# Side-chain swaps in an antibody Fv against an ArsR family regulator

The target was an ArsR family transcriptional regulator from Spirochaetota.

Target sequence: MITFKYGEALVWAVRDPERSRIIRLLAERRAHVSDIEQELGIPAHRVVSHLELLASVNLVEHTVTADTYPEYTVSRSMRPLINNYLAIGTQQTGENYPRARS

Starting Fv, numbered sequentially along each chain: VH: EVQLVESGGDLVKPGGSLKLSCAASGFNFGNFAMSWVRQTPDKRLEWVATITSKRGKTYYPDSVKGRFTISRDNAKNTLYLQMSSLKSEDSAMYYCAREYPFFKGLFAYWGQGTLVTVSA VL: DIVMTQSPSSLTVTAGEKVTMSCTSSQSLYDSRLNENFVTWYQQKPGQPPKVLIYWAEFRFSGVPDRFTGSGSGTDFTLTISSVQAEDLAVYYCQNGLTVPATFGGGTKLELK

Predicted complex (target, then binder):
Amino acid sequence: MITFKYGEALVWAVRDPERSRIIRLLAERRAHVSDIEQELGIPAHRVVSHLELLASVNLVEHTVTADTYPEYTVSRSMRPLINNYLAIGTQQTGENYPRARS
Amino acid sequence: EVQLVESGGDLVKPGGSLKLSCAASGFNFGNFAMSWVRQTPDKRLEWVATITSKRGKTYYPDSVKGRFTISRDNAKNTLYLQMSSLKSEDSAMYYCAREYPFFKGLFAYWGQGTLVTVSA
Amino acid sequence: DIVMTQSPSSLTVTAGEKVTMSCTSSQSLYDSRLNENFVTWYQQKPGQPPKVLIYWAEFRFSGVPDRFTGSGSGTDFTLTISSVQAEDLAVYYCQNGLTVPATFGGGTKLELK
């Protein structure tokens, strides 16, 4: 049984570069599996495997559209943590301010 | 690891009622559609019910519609199947299954099953 | 409802032999949005629940040995075991993953001499 504290799931998930790219995309907007495949160049069957893992630890969630093709986004409960992580990563490229480290 | 443990299978008479439970662990239960799939004595597999993760929409084949109710308690990580007006053809091993988060019934994880026997 | 028809209903082979089994659907299982065929293959060993082997007609689920290969498109699908081993004794089911209701084939039972 895997139990994660708030930040541990995110740290674990982003160790995989493909999952990290998927999280960044889904933090920006909702997307279908086909959108993620097209934009990131990750084959759809691998995208689905990553989304399964991310959903299992509550980093992403989905909605059913009118055509029953799911749309994914980062989990609402985890969005503040994910946004802070992405903001810290952005700040690392050109800022001299003190920052939290992962 | 994903674990699904069914319980509540029993011997019941035709017309009777029974409620099955499935205890889930090792994943965020509320993010997944959950299903019941049964295997009849002749080894045929039949999908029985699905409940979605969002808004809890439920789906049933005609064979059980109106007699079976799938439900979930996300706080308890538990899936239920309320069965009523049971018939002999409902005798089966009932499996709890977690769908892959993509739609259309990819049953990636299954429990051990719980046996329901409907006999006079 | 999509009818899934499997053949043969049973096979008896010697360990090490190649096995091929067939699954035919009453309607195409092709999804144009993903360009994939939504067929799942399950293995069920005696006394155990079904276990996913192959999804989307051709992709092995995690932990599935390379000897299992799925192929096909549209309405005709094949599961192949390149060199059957003793632990492959099971019933194999195909399943429609494109539409509701999810429907299963009748199974192909694999037996070893």

All the structures and binding outcomes here were computed, and none was measured.

## Round 1

The first round combined heavy-chain F32->R + light-chain R33->G. F32, in CDR-H1, had rested against target A55 and S56, while R33, in CDR-L1, had formed a salt bridge with target D67 and leaned on Y69.

The pair was predicted to underperform the starting design, which remained the current lead. The model could not place the variant reliably. Putting a charge on a small helical patch and deleting a salt bridge could each have hurt, and their effects could not be separated.

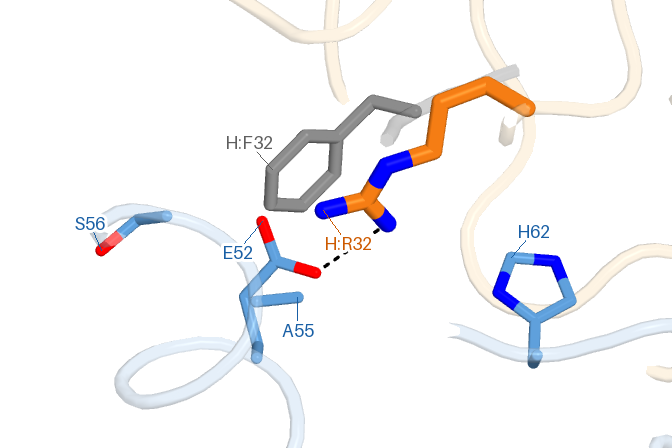
Heavy-chain F32->R beside target E52, A55, S56 and H62, with the old side chain gray, the new one orange and target residues blue. These views use one predicted model apiece and draw its polar contacts as dashes; only those that persist from model to model count as bonds in the text.

## Round 2

Heavy-chain N31->P replaced a CDR-H1 asparagine that hydrogen-bonded to target N58 and to the backbone of A55.

After the swap, the modelled complex showed impaired binding, and the lead was unchanged. Proline only grazed target A55 and H62. Heavy-chain N28 picked up a hydrogen bond to N58, but heavy-chain K54 lost its salt bridge to target E61 and light-chain L34 came off Y69. The site probably favored asparagine's compact amide, whose bonds proline cannot reproduce.

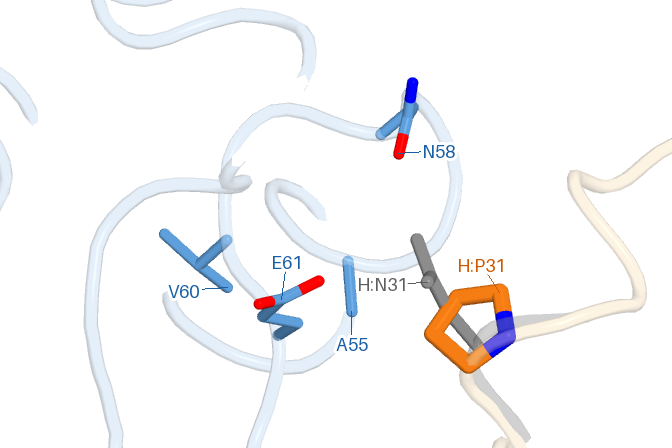
Heavy-chain N31->P with target A55, N58, V60 and E61.

## Round 3

Light-chain Y55->N altered a framework tyrosine just before CDR-L2. It had lain against target H45 and hydrogen-bonded to that residue's backbone.

Predicted affinity fell sharply, and the swap was dropped. No dependable pose emerged. Asparagine can form hydrogen bonds, but it presumably lacked the reach and broad face that tyrosine offered the histidine.

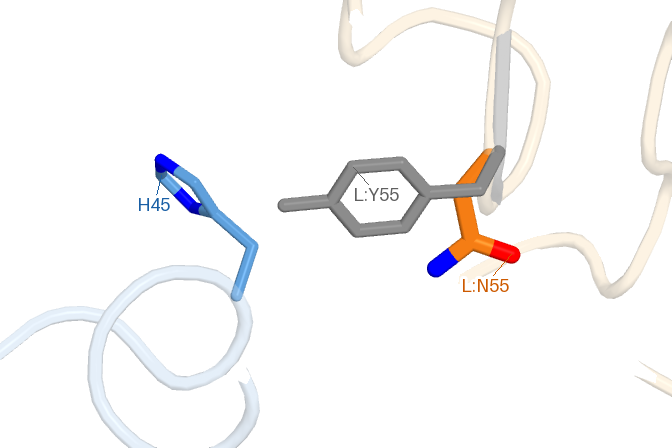
Light-chain Y55->N overlaid on the earlier design's pose, with target H45.

## Round 4

Light-chain Y55->L + F59->Y changed two of the rings around target H45: the framework tyrosine and a phenylalanine in CDR-L2.

This combination was predicted to fall far short of the current lead and was set aside. Its position on the target was uncertain. Losing the ring and hydroxyl at 55 would fit the previous round, although the new hydroxyl at 59 could also have contributed.

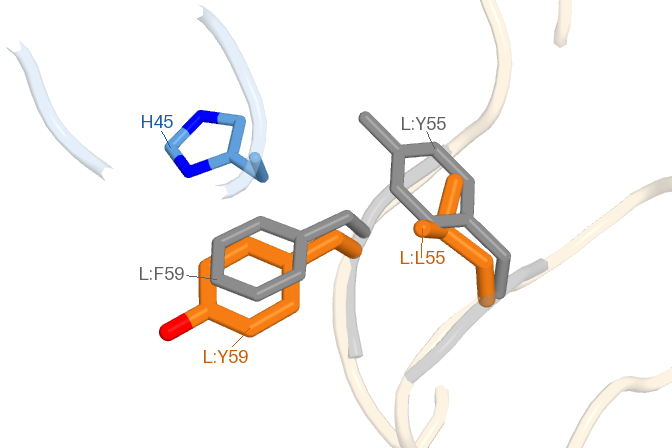
Light-chain Y55->L + F59->Y overlaid on the earlier design's pose, with target H45.

## Round 5

Next came heavy-chain Y100->F + light-chain L34->Q. Y100, in CDR-H3, had covered V48 and E52 on a target helix. L34, in CDR-L1, had nestled against target V33, S34 and Y69.

With both swaps, computed binding was severely impaired, so the starting design stayed ahead. There was no trustworthy pose to inspect. A polar amide on a largely hydrophobic patch seemed the likelier problem, but this round alone could not establish that.

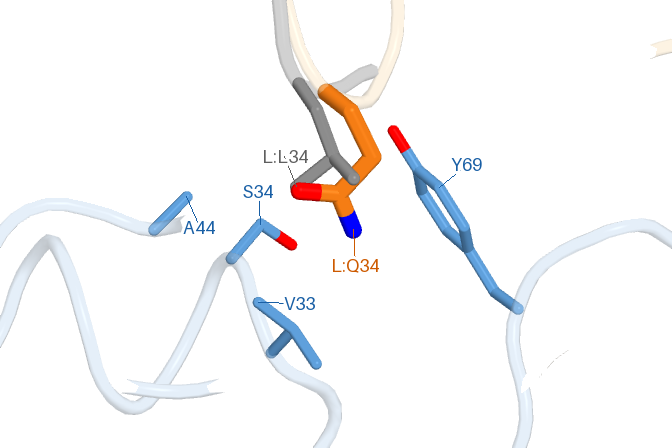
Light-chain L34->Q with target V33, S34, A44 and Y69.

## Round 6

Light-chain Y55->V put a short, branched side chain in place of the tyrosine that lay against target H45 and bonded to its backbone.

Predicted affinity dropped steeply, again without a reliable pose, and tyrosine stayed. Both polar and aliphatic replacements had now fared badly, suggesting that the site needed the large ring, perhaps together with its hydroxyl.

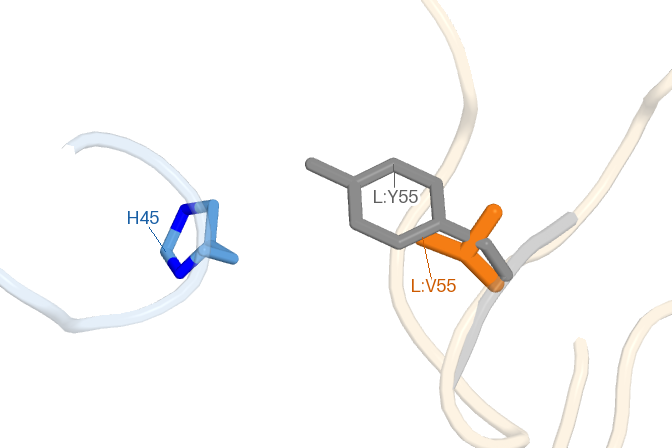
Light-chain Y55->V overlaid on the earlier design's pose, with target H45.

## Round 7

Heavy-chain P101->F changed a CDR-H3 proline that touched target E52 and made a backbone hydrogen bond to Y72.

The variant was predicted to outperform the starting design and became the current lead. Phenylalanine reached target L51, E52, A55, H62 and Y72, between helix and strands, and its backbone now bonded to E52. Heavy-chain N28 gained a hydrogen bond to target N58, while heavy-chain N31 traded its own N58 bond for one to the V60 backbone. The larger side chain probably buried surface that proline had left uncovered.

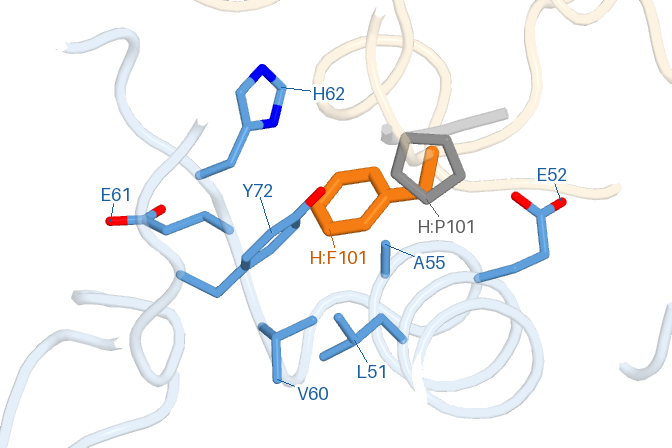
Heavy-chain P101->F with target L51, E52, A55, H62 and Y72.

## Round 8

Heavy-chain Y100->F was tried alone, removing the hydroxyl from the ring over target V48 and E52.

The modelled complex showed essentially unchanged binding, and the swap was not kept. Phenylalanine made the same contacts, and light-chain Y55 gained a hydrogen bond to target S49. The ring evidently sufficed. That pointed to light-chain L34->Q as the trouble in round 5, although the background had since changed.

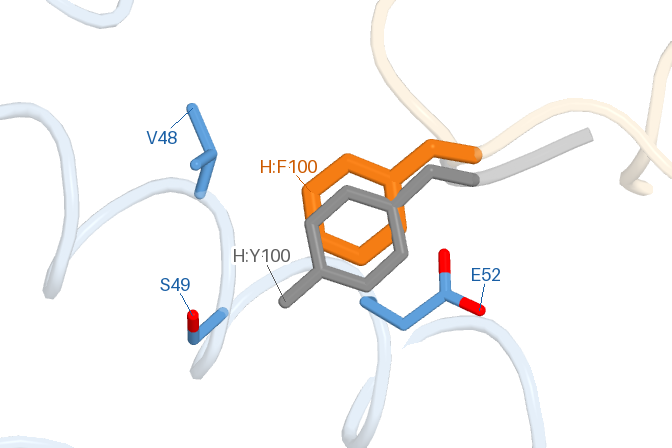
Heavy-chain Y100->F with target V48, S49 and E52.

## Round 9

Heavy-chain K104->R exchanged one positive side chain for another in CDR-H3, where the lysine had no persistent target contact.

Predicted affinity stayed about the same, and lysine was retained. Arginine merely brushed T68 in a target loop, apparently too little to matter.

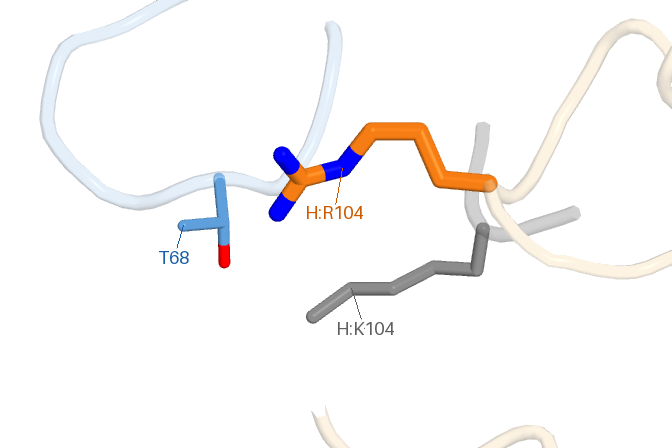
Heavy-chain K104->R with target T68.

## Round 10

Heavy-chain E99->A + Y100->F changed adjacent CDR-H3 residues. E99 had made no lasting contact with the target, while Y100 covered V48 and E52.

The pair was predicted to beat the current lead and took its place. A99 lightly touched target E52, F100 kept the tyrosine's contacts, and the hydrogen bond to target N58 passed from heavy-chain N28 back to N31. Since Y100->F alone had been neutral on the same lead, E99->A probably made the difference. Removing a negative charge near target E52 may have relieved repulsion.

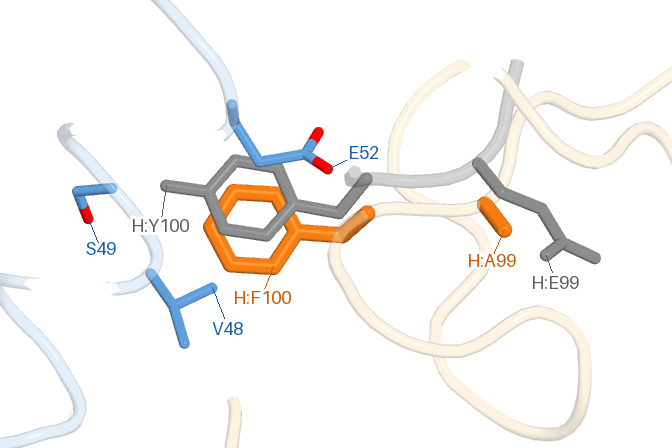
Heavy-chain E99->A + Y100->F with target V48, S49 and E52.

## Round 11

Heavy-chain N31->R + light-chain L34->W enlarged two contact residues. N31 had bonded to target N58 and the A55 backbone, and L34 had sat against V33, S34 and Y69.

Following these swaps, modelled binding was badly impaired, and both were discarded. The model settled on no convincing pose. Arginine may have been too long for the asparagine's bonds, or tryptophan too bulky for the leucine's site, or both.

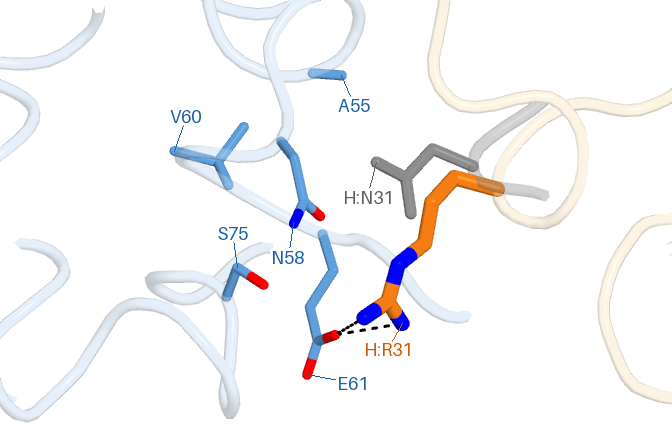
Heavy-chain N31->R with target A55, N58, V60 and E61.

## Round 12

This round paired heavy-chain N28->Y + light-chain N37->H. N28, in CDR-H1, had touched target N58 and shared a backbone-to-backbone hydrogen bond with S56. N37, in CDR-L1, had no regular target contact.

Predicted affinity went up, making this the current lead. Y28 kept both interactions, H37 still did not engage the target, and heavy-chain N31 gained contact with target E61. The tyrosine may have covered N58 more fully, but the contacts explained little and neither swap was tested alone.

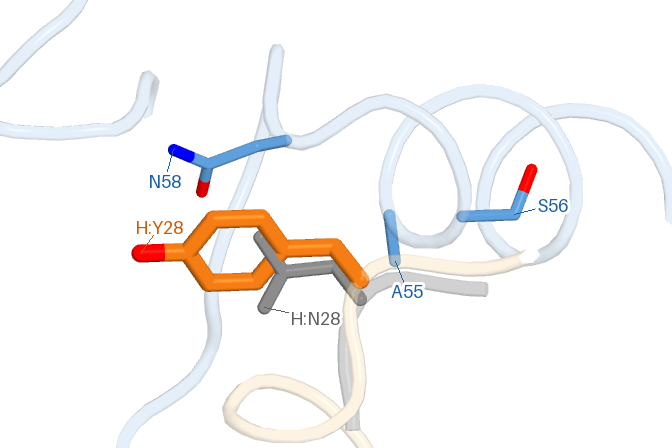
Heavy-chain N28->Y with target A55, S56 and N58.

## Round 13

In heavy-chain S53->W + light-chain F59->V, the CDR-H2 serine had hydrogen-bonded to target H62, and the phenylalanine had flanked H45.

The variant was predicted to roughly match the current lead and was not adopted. W53 lay against target H62 and A66, and V59 still reached H45. Heavy-chain N31 lost contact with target E61, and light-chain Y55 lost its bond to the H45 backbone. New packing may have offset those losses.

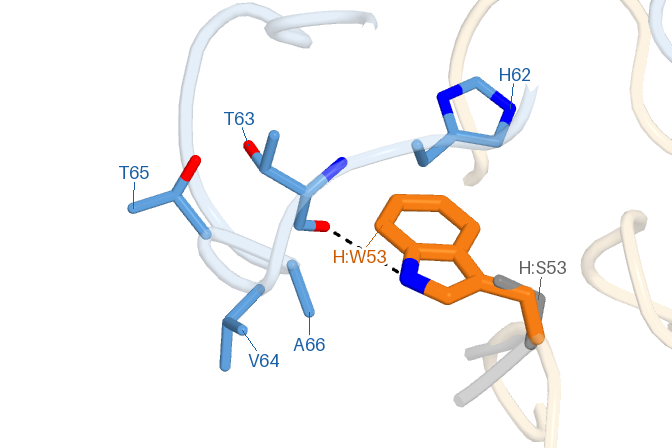
Heavy-chain S53->W with target H62, T63, V64, T65 and A66.

## Round 14

Heavy-chain Y28->L + light-chain L34->F exchanged a ring for a leucine and a leucine for a ring. Y28 had engaged target S56 and N58, and L34 had touched V33, S34 and Y69.

The computed complex showed greatly impaired binding, leaving the lead as it was. L28 preserved the tyrosine's contacts, whereas F34 traded target S34 for A44. Heavy-chain N31 lost its N58 bond and E61 contact, and heavy-chain F101 lost a contact it had by then formed with target Y69. The larger residue at 34 may have nudged the whole Fv, though the swap at 28 could not be cleared.

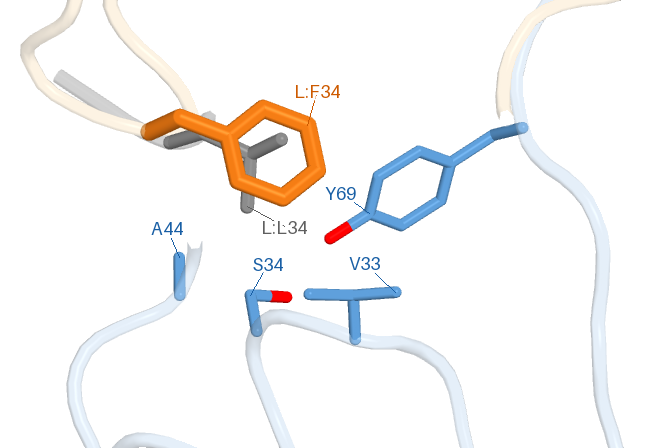
Light-chain L34->F with target V33, S34, A44 and Y69.

## Round 15

The next pair was heavy-chain F101->L + light-chain F59->Y. In the current lead, F101 sat against target V33, V48, Y69 and P70, a different placement from round 7, while F59 flanked H45.

Predicted affinity held about level, and neither swap was carried forward. L101 touched target V48 and E52 and made a backbone hydrogen bond to Y72, while heavy-chain F102 gained contact with H62. Y59 stayed on H45. Position 101 seemed to need hydrophobic bulk more than a ring, and the tolerance of Y59 further implicated light-chain Y55->L in round 4.

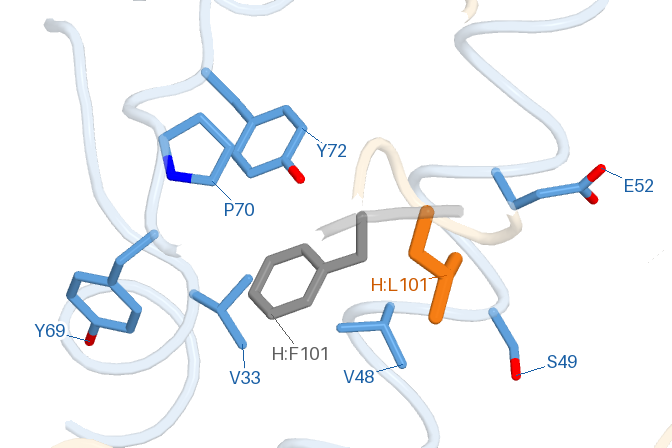
Heavy-chain F101->L with target V33, V48, E52, Y69, P70 and Y72.

## Round 16

Light-chain E36->S + V100->T changed residues in CDR-L1 and CDR-L3, neither in sustained contact with the target.

The pair was predicted to perform on a par with the current lead and was left out. Neither new residue engaged the target. Heavy-chain N31 came off target E61 and heavy-chain F101 off Y69, so those two contacts were probably dispensable.

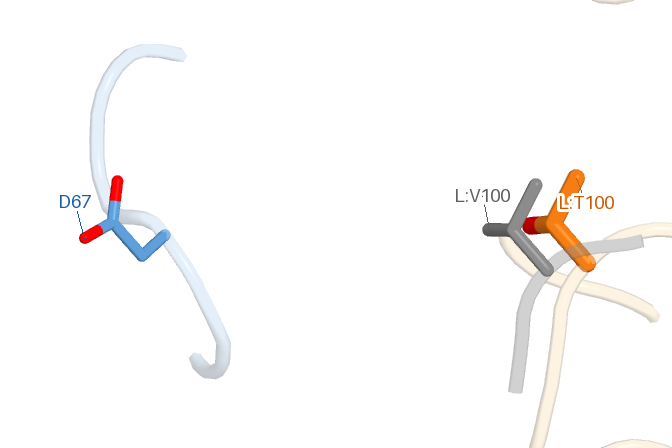
Light-chain V100->T with target D67.

## Round 17

Heavy-chain Y59->F removed the hydroxyl from a CDR-H2 tyrosine that had no stable hold on the target.

Modelled binding was about unchanged, and the lead stood. Phenylalanine made no steady contact either, so the hydroxyl probably contributed little.

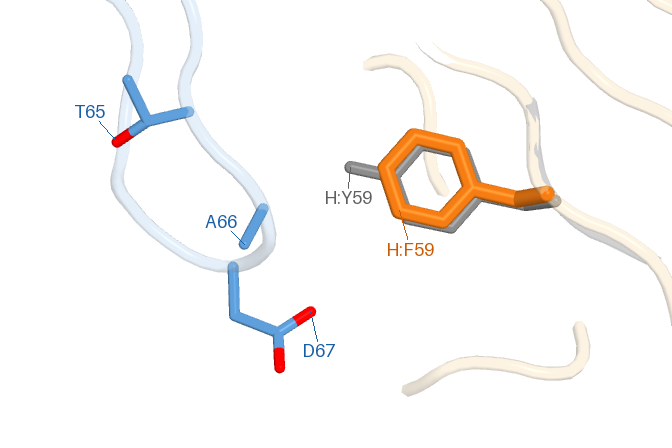
Heavy-chain Y59->F with target T65, A66 and D67.

## The final design

The best design overall came from round 12 and carried heavy-chain N28->Y + E99->A + Y100->F + P101->F + light-chain N37->H. It was predicted to bind far better than the starting Fv, with a confidently modelled interface.

Final sequence: VH: EVQLVESGGDLVKPGGSLKLSCAASGFYFGNFAMSWVRQTPDKRLEWVATITSKRGKTYYPDSVKGRFTISRDNAKNTLYLQMSSLKSEDSAMYYCARAFFFFKGLFAYWGQGTLVTVSA VL: DIVMTQSPSSLTVTAGEKVTMSCTSSQSLYDSRLNEHFVTWYQQKPGQPPKVLIYWAEFRFSGVPDRFTGSGSGTDFTLTISSVQAEDLAVYYCQNGLTVPATFGGGTKLELK

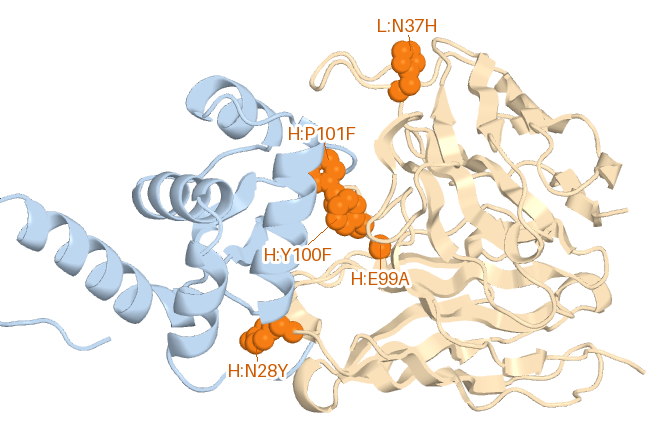
The whole final complex, with the target pale blue, the binder pale orange and side chains that differ from the start as orange spheres.

## What this target wants from a binder

At the center, the predictions favored a hydrophobic CDR-H3: a ring at heavy-chain 100 over target V48 and E52, and phenylalanine, or perhaps leucine, at 101. Heavy-chain R98 paired with target E52, and a small neutral residue at 99 appeared preferable to a nearby acid.

Around target H45, they favored keeping light-chain Y55 beside W56, with more latitude at 59. Leucine looked the best fit at light-chain 34, against target V33, S34 and Y69, since every variant with a polar or aromatic residue there fared far worse, though always alongside a second swap.

Along target A55 to E61, they favored the compact, hydrogen-bonding heavy-chain N31, supported by Y28, F32 and the K54 salt bridge. The changes to avoid, on these predictions, were shrinking light-chain Y55, replacing light-chain L34 or heavy-chain N31, and giving up heavy-chain F32 and light-chain R33 together.